The target is a nuclear transport factor 2 family protein from Gilvimarinus.

Target sequence: MKHWCTAVVLWLVSALAMAQHSIQVQDQVAAYNLHDADKYASYFHDDIEVYNYPDTPVTSGKGALIATTSRTFAQHEPTSEILKVIELNDKVITLERASYKVKGTRQQMDVVKIYQFQGGLIRRMTFMN

Starting nanobody, numbered sequentially rather than by an antibody scheme: QVQLVESGGGLVQTGDSLRLSCAASGRTSDVIMFGWFRQAPGKERELVAAIIRDGSGTYYADFAKGRFTISRDNAKNMLYLRMSSLKPEDTAVYYCAAIETDFGITNADLYNYWGQGTQVTVSS

Folding the sequences together gives this model.
């Protein structure tokens, strides 16, 4: 009887933590849409690694992430809309519709992102187009 | 800010090898990837291969895997495409390009800088 209450509480806490990863991904997309590079970067681990699928590295470290993201905001005024979210263990997978400005007109691209968490922060992000 | 100049194109026969070169000059510190695109008559530009500015990673289109090799000499700001087992369908104008964003590496419209192109013609 007494050990059952402890087990149930641990399961509820774990479920809340998993749901929190999806919320953190949604919040970082909101920061992205505000073009706030510092707020956006705050959701990422200092040692963030960004890949193009399957394993081509494109950005390493939070400093480089801020610099690259700031240039993207200035050049392309991007937005992202989350269309679907799947959470599995330490990963959140999204289907996102990106909109961005190129040569005075807006284009769209659908992208799948894989976010891997470590210590409550995004440690790895992979883009698949 | 970045200037790209291709060289090494020409007329070759089916089965031949060819190496394209691209000299980069200007401020390359904001470049994420360099890439080779090709455009056959009446077709859209398509990515052939891309490489991270520091050489740490590469990407290849399916048609290029196993036949083409992208490489970079960081000290000389040179980008290369070694093409082997060339086929008539590889006939195109080949372009060197550079992108400053970390997404959309296959989307030609997101590439900031372009060379003028070099013709590769593969006869049967």

All structures and outcomes here are computed predictions, not laboratory measurements.

## Step 1: Position 100

Problem: Does mutating glutamate 100 to proline give the nanobody better predicted affinity than the parent sequence, the best design so far?

Solution: No, predicted affinity is poorer. Glu100, in the binder's CDR3 loop, hydrogen-bonds to target Gln75. The mutant cannot be placed reliably, but proline lacks that bonding group and may also distort the loop. Glu100 stays.

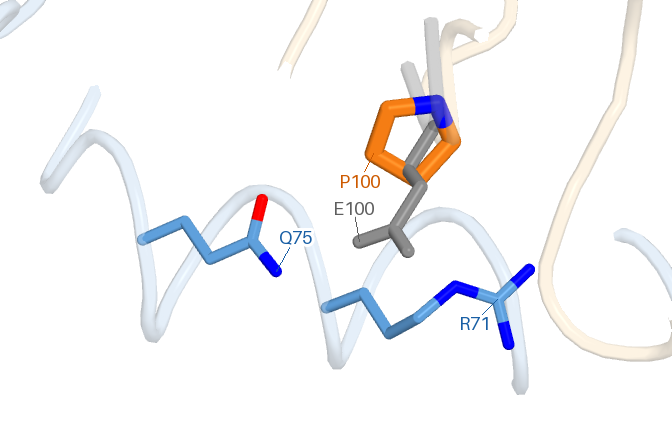
Glutamate 100 to proline, with the old side chain in gray, the new one in orange, and target Arg71 and Gln75 in blue. Each close-up shows one of several predicted models, with close polar atoms joined by dashes; the text counts only contacts that most of the models share.

## Step 2: Position 107

Problem: Would asparagine 107 to aspartate be expected to mature affinity?

Solution: No, predicted affinity stays about flat. Either side chain at this CDR3 position hydrogen-bonds to target Tyr100, plausibly because both offer an acceptor oxygen. Binder Asp109 loses its bond to target Gln107 at no evident cost. The parent sequence is kept.

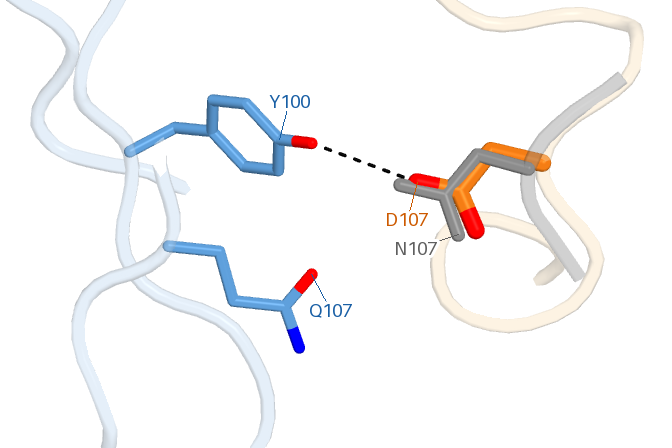
Asparagine 107 to aspartate, with target Tyr100 and Gln107.

## Step 3: Position 52

Problem: How does isoleucine 52 to tryptophan rate as a change to predicted binding?

Solution: Harmful, most likely. Ile52 in CDR2 rests against target Pro57 and Val58, while the mutant has no dependable pose. The much larger indole ring may not fit beside this strand, and the mutation is dropped.

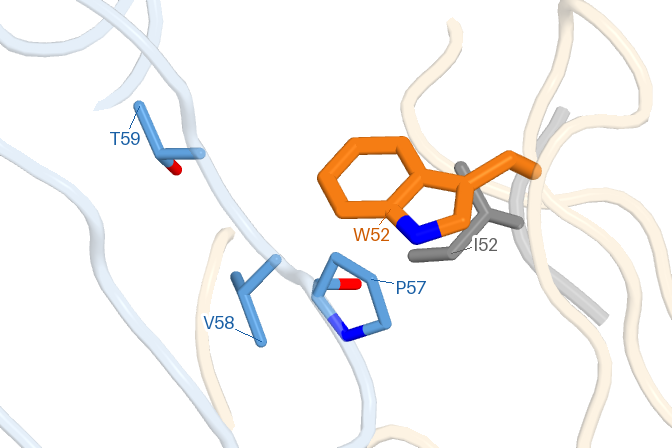
Isoleucine 52 to tryptophan, with target Pro57, Val58 and Thr59.

## Step 4: Positions 102 and 110

Problem: Do aspartate 102 to glutamate and leucine 110 to phenylalanine together leave predicted binding unchanged?

Solution: No, predicted binding goes down. In the parent's CDR3, Asp102 lies against target Thr68 and Leu110 against target Tyr100. Both replacements are larger and could crowd these sites, but the mutant's placement is uncertain and neither can be blamed individually. Neither is kept.

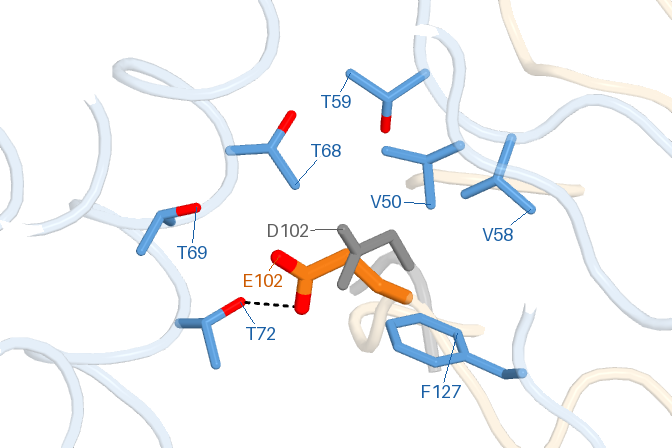
Aspartate 102 to glutamate, with target residues including Val58, Thr59 and Thr68.

## Step 5: Positions 57 and 112

Problem: What do glycine 57 to serine and asparagine 112 to aspartate do to modelled binding?

Solution: Together they are predicted to enhance it. In CDR2, Gly57 only grazes target Pro57, whereas serine has a side chain to settle against the ring. In CDR3, Asn112 hydrogen-bonds to target Gln75, while aspartate merely brushes Gln75 and His76.

Elsewhere, binder Asp30 gains a backbone hydrogen bond to target Arg71, binder Asp102 gains a hydrogen bond to target Thr59, and binder Asp109 loses its bond to target Gln107. The credit cannot be divided, and both mutations enter the parent sequence.

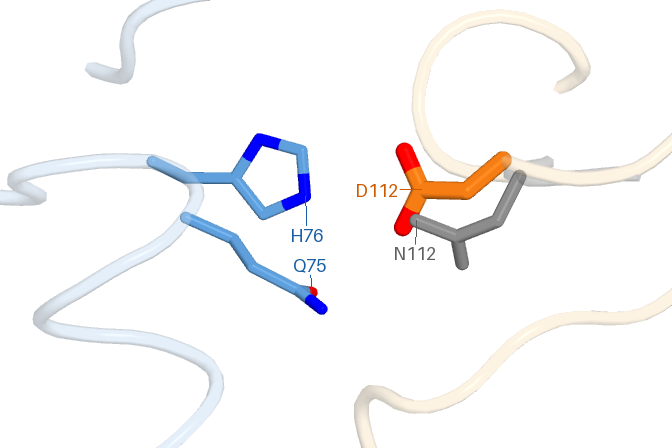
Asparagine 112 to aspartate, with target Gln75 and His76.

## Step 6: Position 102

Problem: Does aspartate 102 to glutamate alone give better predicted affinity than the parent sequence has?

Solution: No, predicted affinity is far poorer. Binder Asp102 now sits against target Val58 and Thr68 and hydrogen-bonds to Thr59. The mutant yields no trustworthy complex. Glutamate keeps the charge but adds a carbon, which suggests that reach matters here. Asp102 stays.

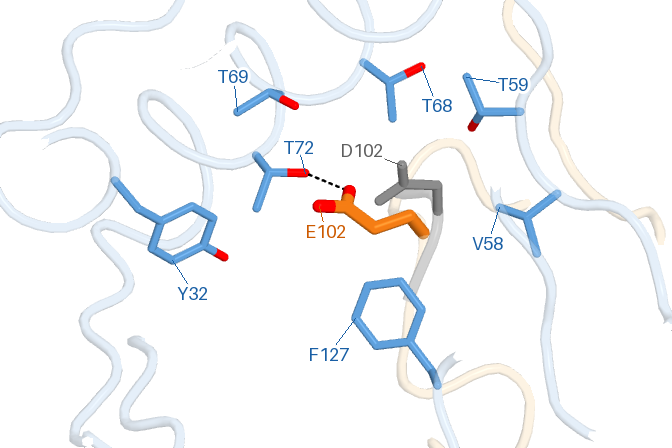
Aspartate 102 to glutamate, with target residues including Val58, Thr59, Thr68 and Thr72.

## Step 7: Position 103

Problem: Would phenylalanine 103 to leucine count as affinity-maturing in the predictions?

Solution: No, it erodes predicted affinity. Phe103 in CDR3 presses against target Thr72, Met109 and Phe127, a largely nonpolar surface. The mutant's contacts are unresolved, but leucine, though also hydrophobic, probably cannot replace a broad, flat ring. Phe103 stays.

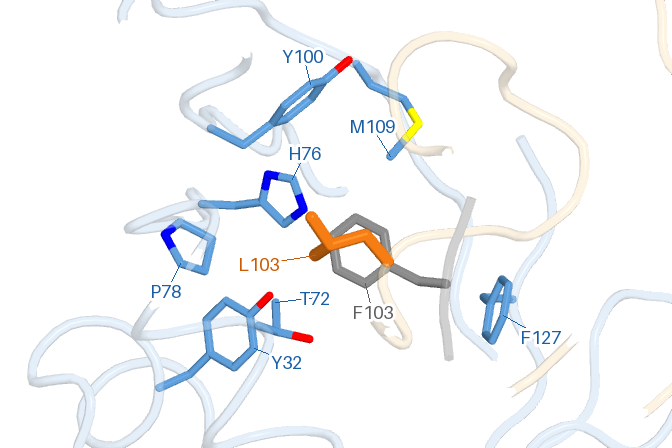
Phenylalanine 103 to leucine, with target residues including Thr72, Met109 and Phe127.

## Step 8: Position 110

Problem: How does leucine 110 to glutamine rate for predicted binding?

Solution: Very harmful, most likely. Leu110 in CDR3 nestles against the rings of target His76 and Tyr100. No reliable pose emerges for the mutant, though a polar amide would plausibly be costly to shield from water there. Leu110 stays.

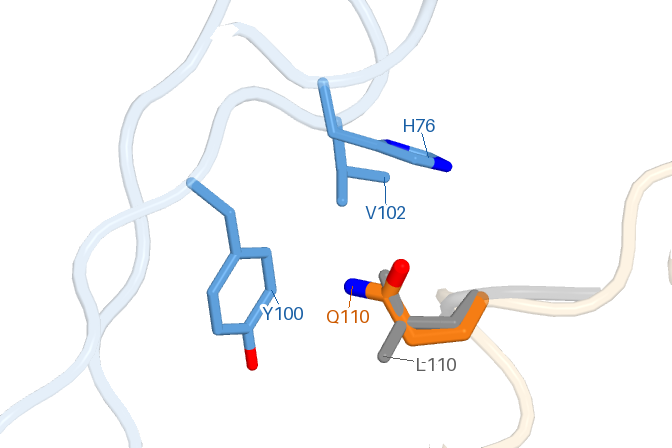
Leucine 110 to glutamine, laid onto the parent's pose, with target His76, Tyr100 and Val102.

## Step 9: Position 102

Problem: Does aspartate 102 to threonine leave computed binding unchanged?

Solution: No, computed binding falls sharply. The parent's aspartate contacts target Val58, Thr59 and Thr68, while the mutant's position is uncertain. Threonine can hydrogen-bond, but it is branched and neutral. Taken with glutamate, this suggests a need for aspartate's particular shape, and perhaps its charge. The parent sequence stands.

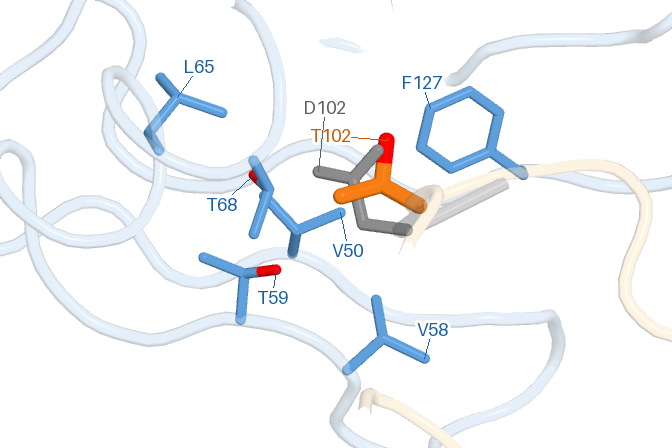
Aspartate 102 to threonine, with target residues including Val58, Thr59 and Thr68.

## Step 10: Positions 59 and 103

Problem: What do tyrosine 59 to threonine and phenylalanine 103 to leucine do to predicted binding?

Solution: They are predicted to impair it. Tyr59 in CDR2 only skims target Asn52, Tyr53 and Thr56, while binder Phe103 leans on target Thr72, Met109 and Phe127. The double mutant has no well-defined pose. Leucine alone is already unfavorable and may explain the loss, leaving the threonine's effect unclear. Both are dropped.

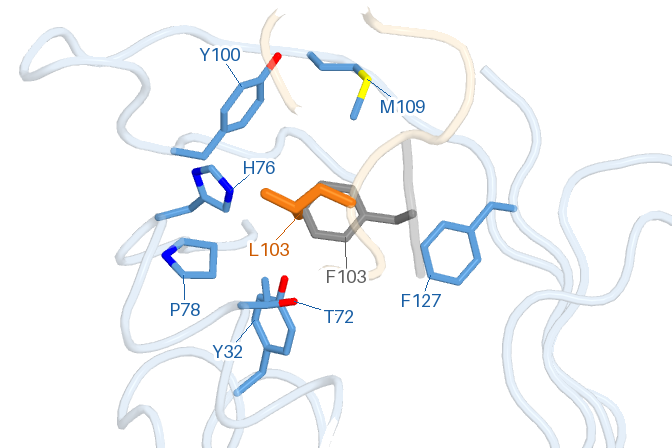
Phenylalanine 103 to leucine in the double mutant, with target residues including Thr72, Met109 and Phe127.

## Step 11: Position 104

Problem: Does glycine 104 to isoleucine give better predicted affinity than the parent sequence has?

Solution: Yes, predicted affinity is far better. Gly104 in CDR3 makes no consistent contact, whereas isoleucine reaches Met109 and Phe127 on the target's strands. Covering these hydrophobic side chains probably drives the gain.

The surroundings adjust too. Binder Met33 picks up contact with target Val58 as binder Asp102 loses it. Binder Glu100 trades its bond to target Gln75 for a backbone hydrogen bond to Arg71, and binder Thr101 shifts its packing from target Thr72 to Arg71. Ile104 joins the parent sequence.

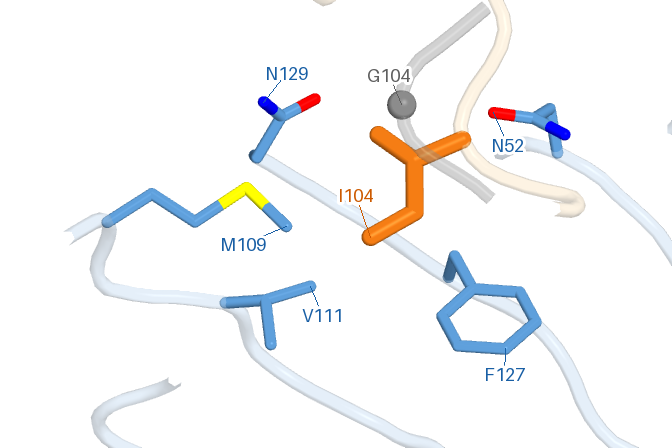
Glycine 104 to isoleucine, with target residues including Met109, Val111 and Phe127.

## Step 12: Position 57

Problem: Would serine 57 to leucine be expected to mature affinity?

Solution: No, it severely erodes predicted affinity. Ser57 in CDR2 fits against target Pro57. The mutant cannot be positioned with confidence, but leucine may be too bulky for a site that accepts glycine and serine. Ser57 stays.

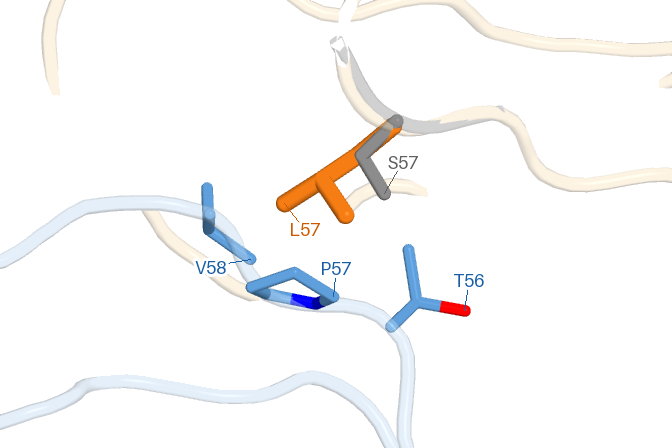
Serine 57 to leucine, laid onto the parent's pose, with target Thr56, Pro57 and Val58.

## Step 13: Position 103

Problem: How does phenylalanine 103 to tryptophan rate for modelled binding?

Solution: Very harmful, most likely. With Ile104 beside it, binder Phe103 now occupies a different site, among target Val50, Val58, Thr59, Leu65, Thr68 and Phe127, and makes a backbone hydrogen bond to target Asn52. Tryptophan gives no convincing pose and may be too large for this pocket between strands and helix. Phe103 stays.

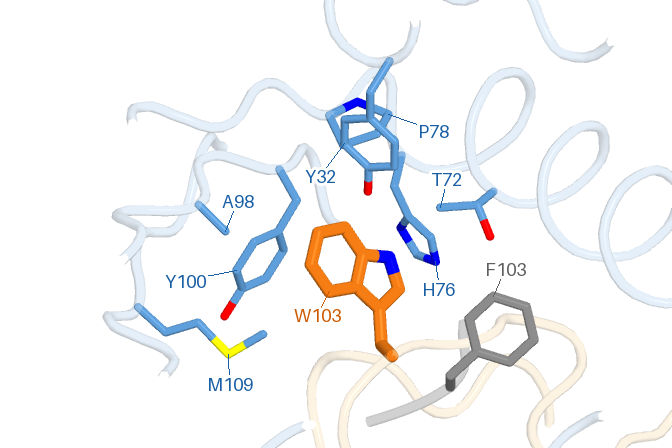
Phenylalanine 103 to tryptophan, with target residues including Thr72, His76, Tyr100 and Met109.

## Step 14: Position 52

Problem: Does isoleucine 52 to glutamine leave predicted binding unchanged?

Solution: No, predicted binding goes up. Where isoleucine simply rests on target Val58, glutamine hydrogen-bonds to that residue's backbone. Binder Ser57 also gains a bond to the backbone of target Pro57, so this strand seems to reward polar partners in CDR2.

Binder Ile105 gains contact with target Val58 as well. These additions apparently outweigh the loss of backbone bonds from binder Phe103 and Ile105 to target Asn52, and of contact between binder Asn107 and target Met109. Gln52 joins the parent sequence.

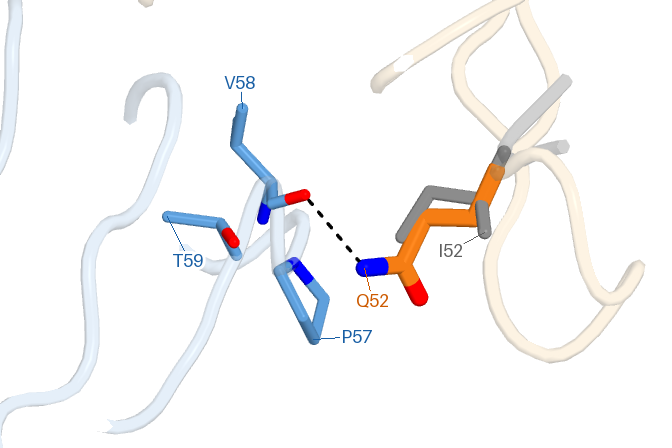
Isoleucine 52 to glutamine, with target Pro57, Val58 and Thr59.

## Step 15: Positions 101 and 105

Problem: What do threonine 101 to serine and isoleucine 105 to leucine do to computed binding?

Solution: They leave computed binding about the same. In CDR3, Ser101 keeps a hydroxyl and reproduces threonine's contacts with target Arg71, Thr72, Gln75 and His76. Leu105, like isoleucine, lies against target Asn52 and Val58. Binder residues 103 and 105 regain backbone bonds to target Asn52, and binder Glu100 adds packing against target Arg71, yet the extra contacts bring no clear benefit. The parent sequence is kept.

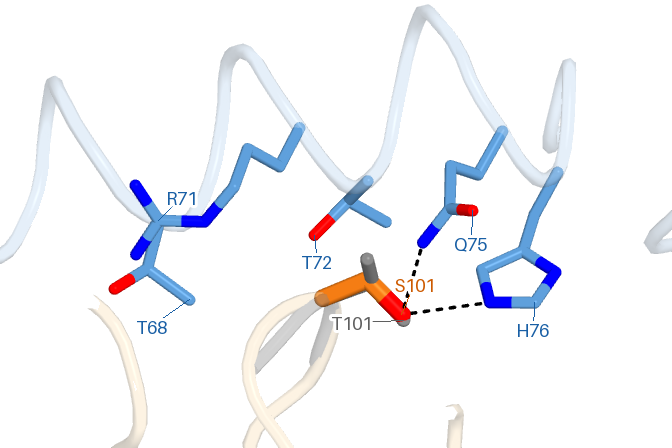
Threonine 101 to serine, with target Thr68, Arg71, Thr72, Gln75 and His76.

## Step 16: Positions 103 and 109

Problem: Do phenylalanine 103 to isoleucine and aspartate 109 to phenylalanine give better predicted affinity than the parent sequence has?

Solution: No, predicted affinity is poorer. In CDR3, Ile103 still touches target Val50, Val58 and Phe127 but no longer reaches Thr59, Leu65 or Thr68. Phe109 exchanges aspartate's hydrogen bond to target Tyr100 for packing against Tyr100, Val102, Gln107 and Met109. Target Tyr100 also loses its bond to binder Asn107 and gains contact with binder Asp102. This step alone cannot separate the mutations, and neither is kept.

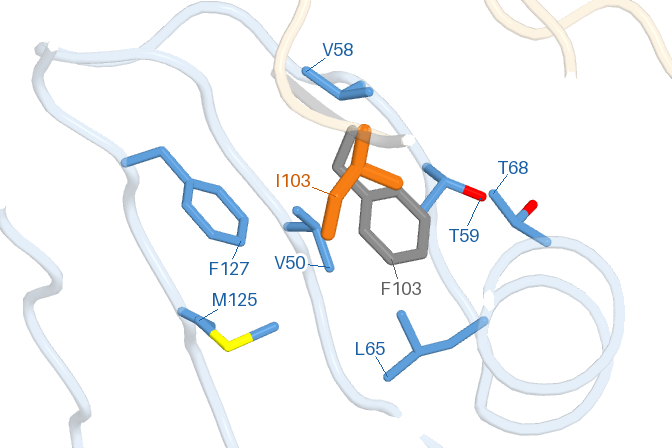
Phenylalanine 103 to isoleucine in the double mutant, with target residues including Val50, Val58, Leu65 and Phe127.

## Step 17: Position 103

Problem: Would phenylalanine 103 to isoleucine alone be expected to mature affinity?

Solution: No, it greatly erodes predicted affinity. Isoleucine again misses target Thr59, Leu65 and Thr68, probably leaving the pocket underfilled, and binder Asn107 again loses its bond to target Tyr100. New contacts, including a backbone bond to target Asn52, do not make up for this. The milder loss in step 16 hints that Phe109 partly compensates there. The parent sequence stands.

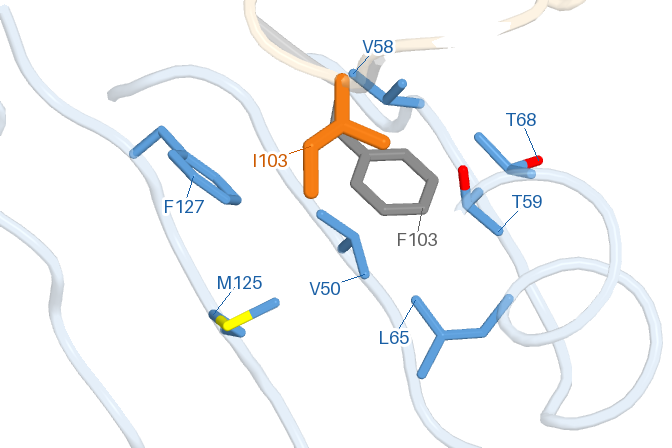
Phenylalanine 103 to isoleucine, with target residues including Thr59, Leu65, Thr68 and Phe127.

## Step 18: Positions 52 and 104

Problem: How do glutamine 52 to isoleucine and isoleucine 104 to tyrosine together rate for predicted binding?

Solution: Very harmful, most likely. Binder Ile52 rests on target Val58 without bonding to its backbone. Binder Ser57 loses its bond to target Pro57, and binder Ile105 its contact with target Val58. Tyr104 in CDR3 still covers target Met109 and Phe127 and adds Val111. Reversing step 14 probably explains part of the loss. Tyrosine's bulk may add to it, though its contacts show no obvious penalty. Both are dropped.

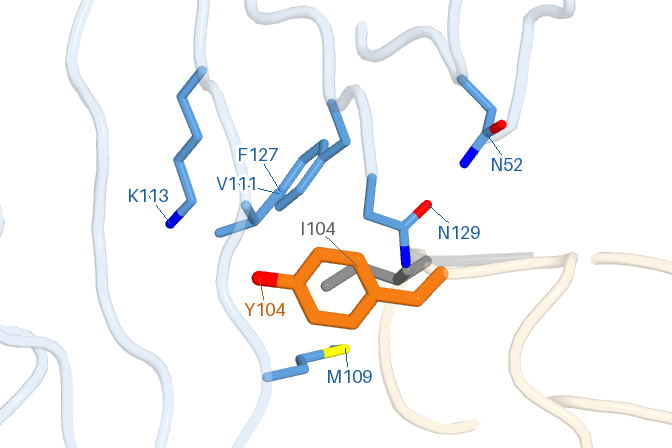
Isoleucine 104 to tyrosine, with target residues including Met109, Val111 and Phe127.

## What this target wants

The best design overall carries isoleucine 52 to glutamine, glycine 57 to serine, glycine 104 to isoleucine and asparagine 112 to aspartate. Its predicted binding is far better than the starting nanobody's, and its interface is modelled with confidence.

Final sequence: QVQLVESGGGLVQTGDSLRLSCAASGRTSDVIMFGWFRQAPGKERELVAAIQRDGSSTYYADFAKGRFTISRDNAKNMLYLRMSSLKPEDTAVYYCAAIETDFIITNADLYDYWGQGTQVTVSS

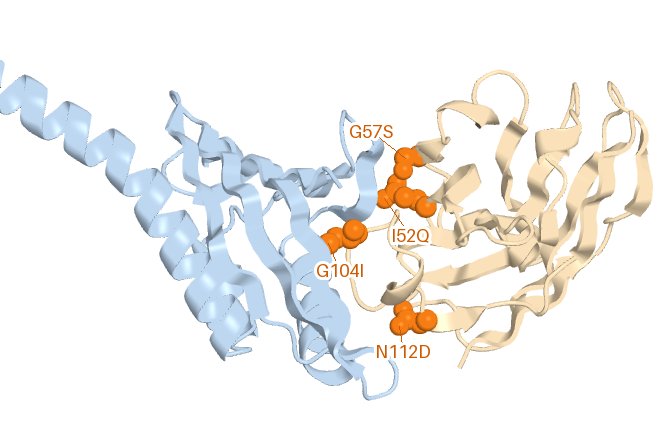
The whole final complex, with the target in pale blue, the binder in pale orange and the side chains that differ from the start as orange spheres.

The predictions favor a hydrophobic center in CDR3: phenylalanine at 103 to fill the pocket between the target's strands and helix, isoleucine at 104 to cover target Met109 and Phe127, and leucine at 110 against target His76 and Tyr100.

Around that center they favor polar side chains. In CDR2, Gln52 and the small Ser57 bond to the target backbone at Val58 and Pro57. Binder Asp30 forms a salt bridge with target Arg71, and binder Asn107 and Asp109 bond to target Tyr100, though these contacts are not shown to be essential. Aspartate is preferred at binder position 102, at least before Ile104 arrives, while Asp112 is supported only in combination with Ser57.

Conservative changes are tolerated at binder position 107, and at 101 and 105 together. The predictions argue against proline at 100, tryptophan at 52, leucine at 57, glutamate or threonine at 102, glutamine at 110, and replacing Phe103 with either a smaller aliphatic side chain or a larger ring.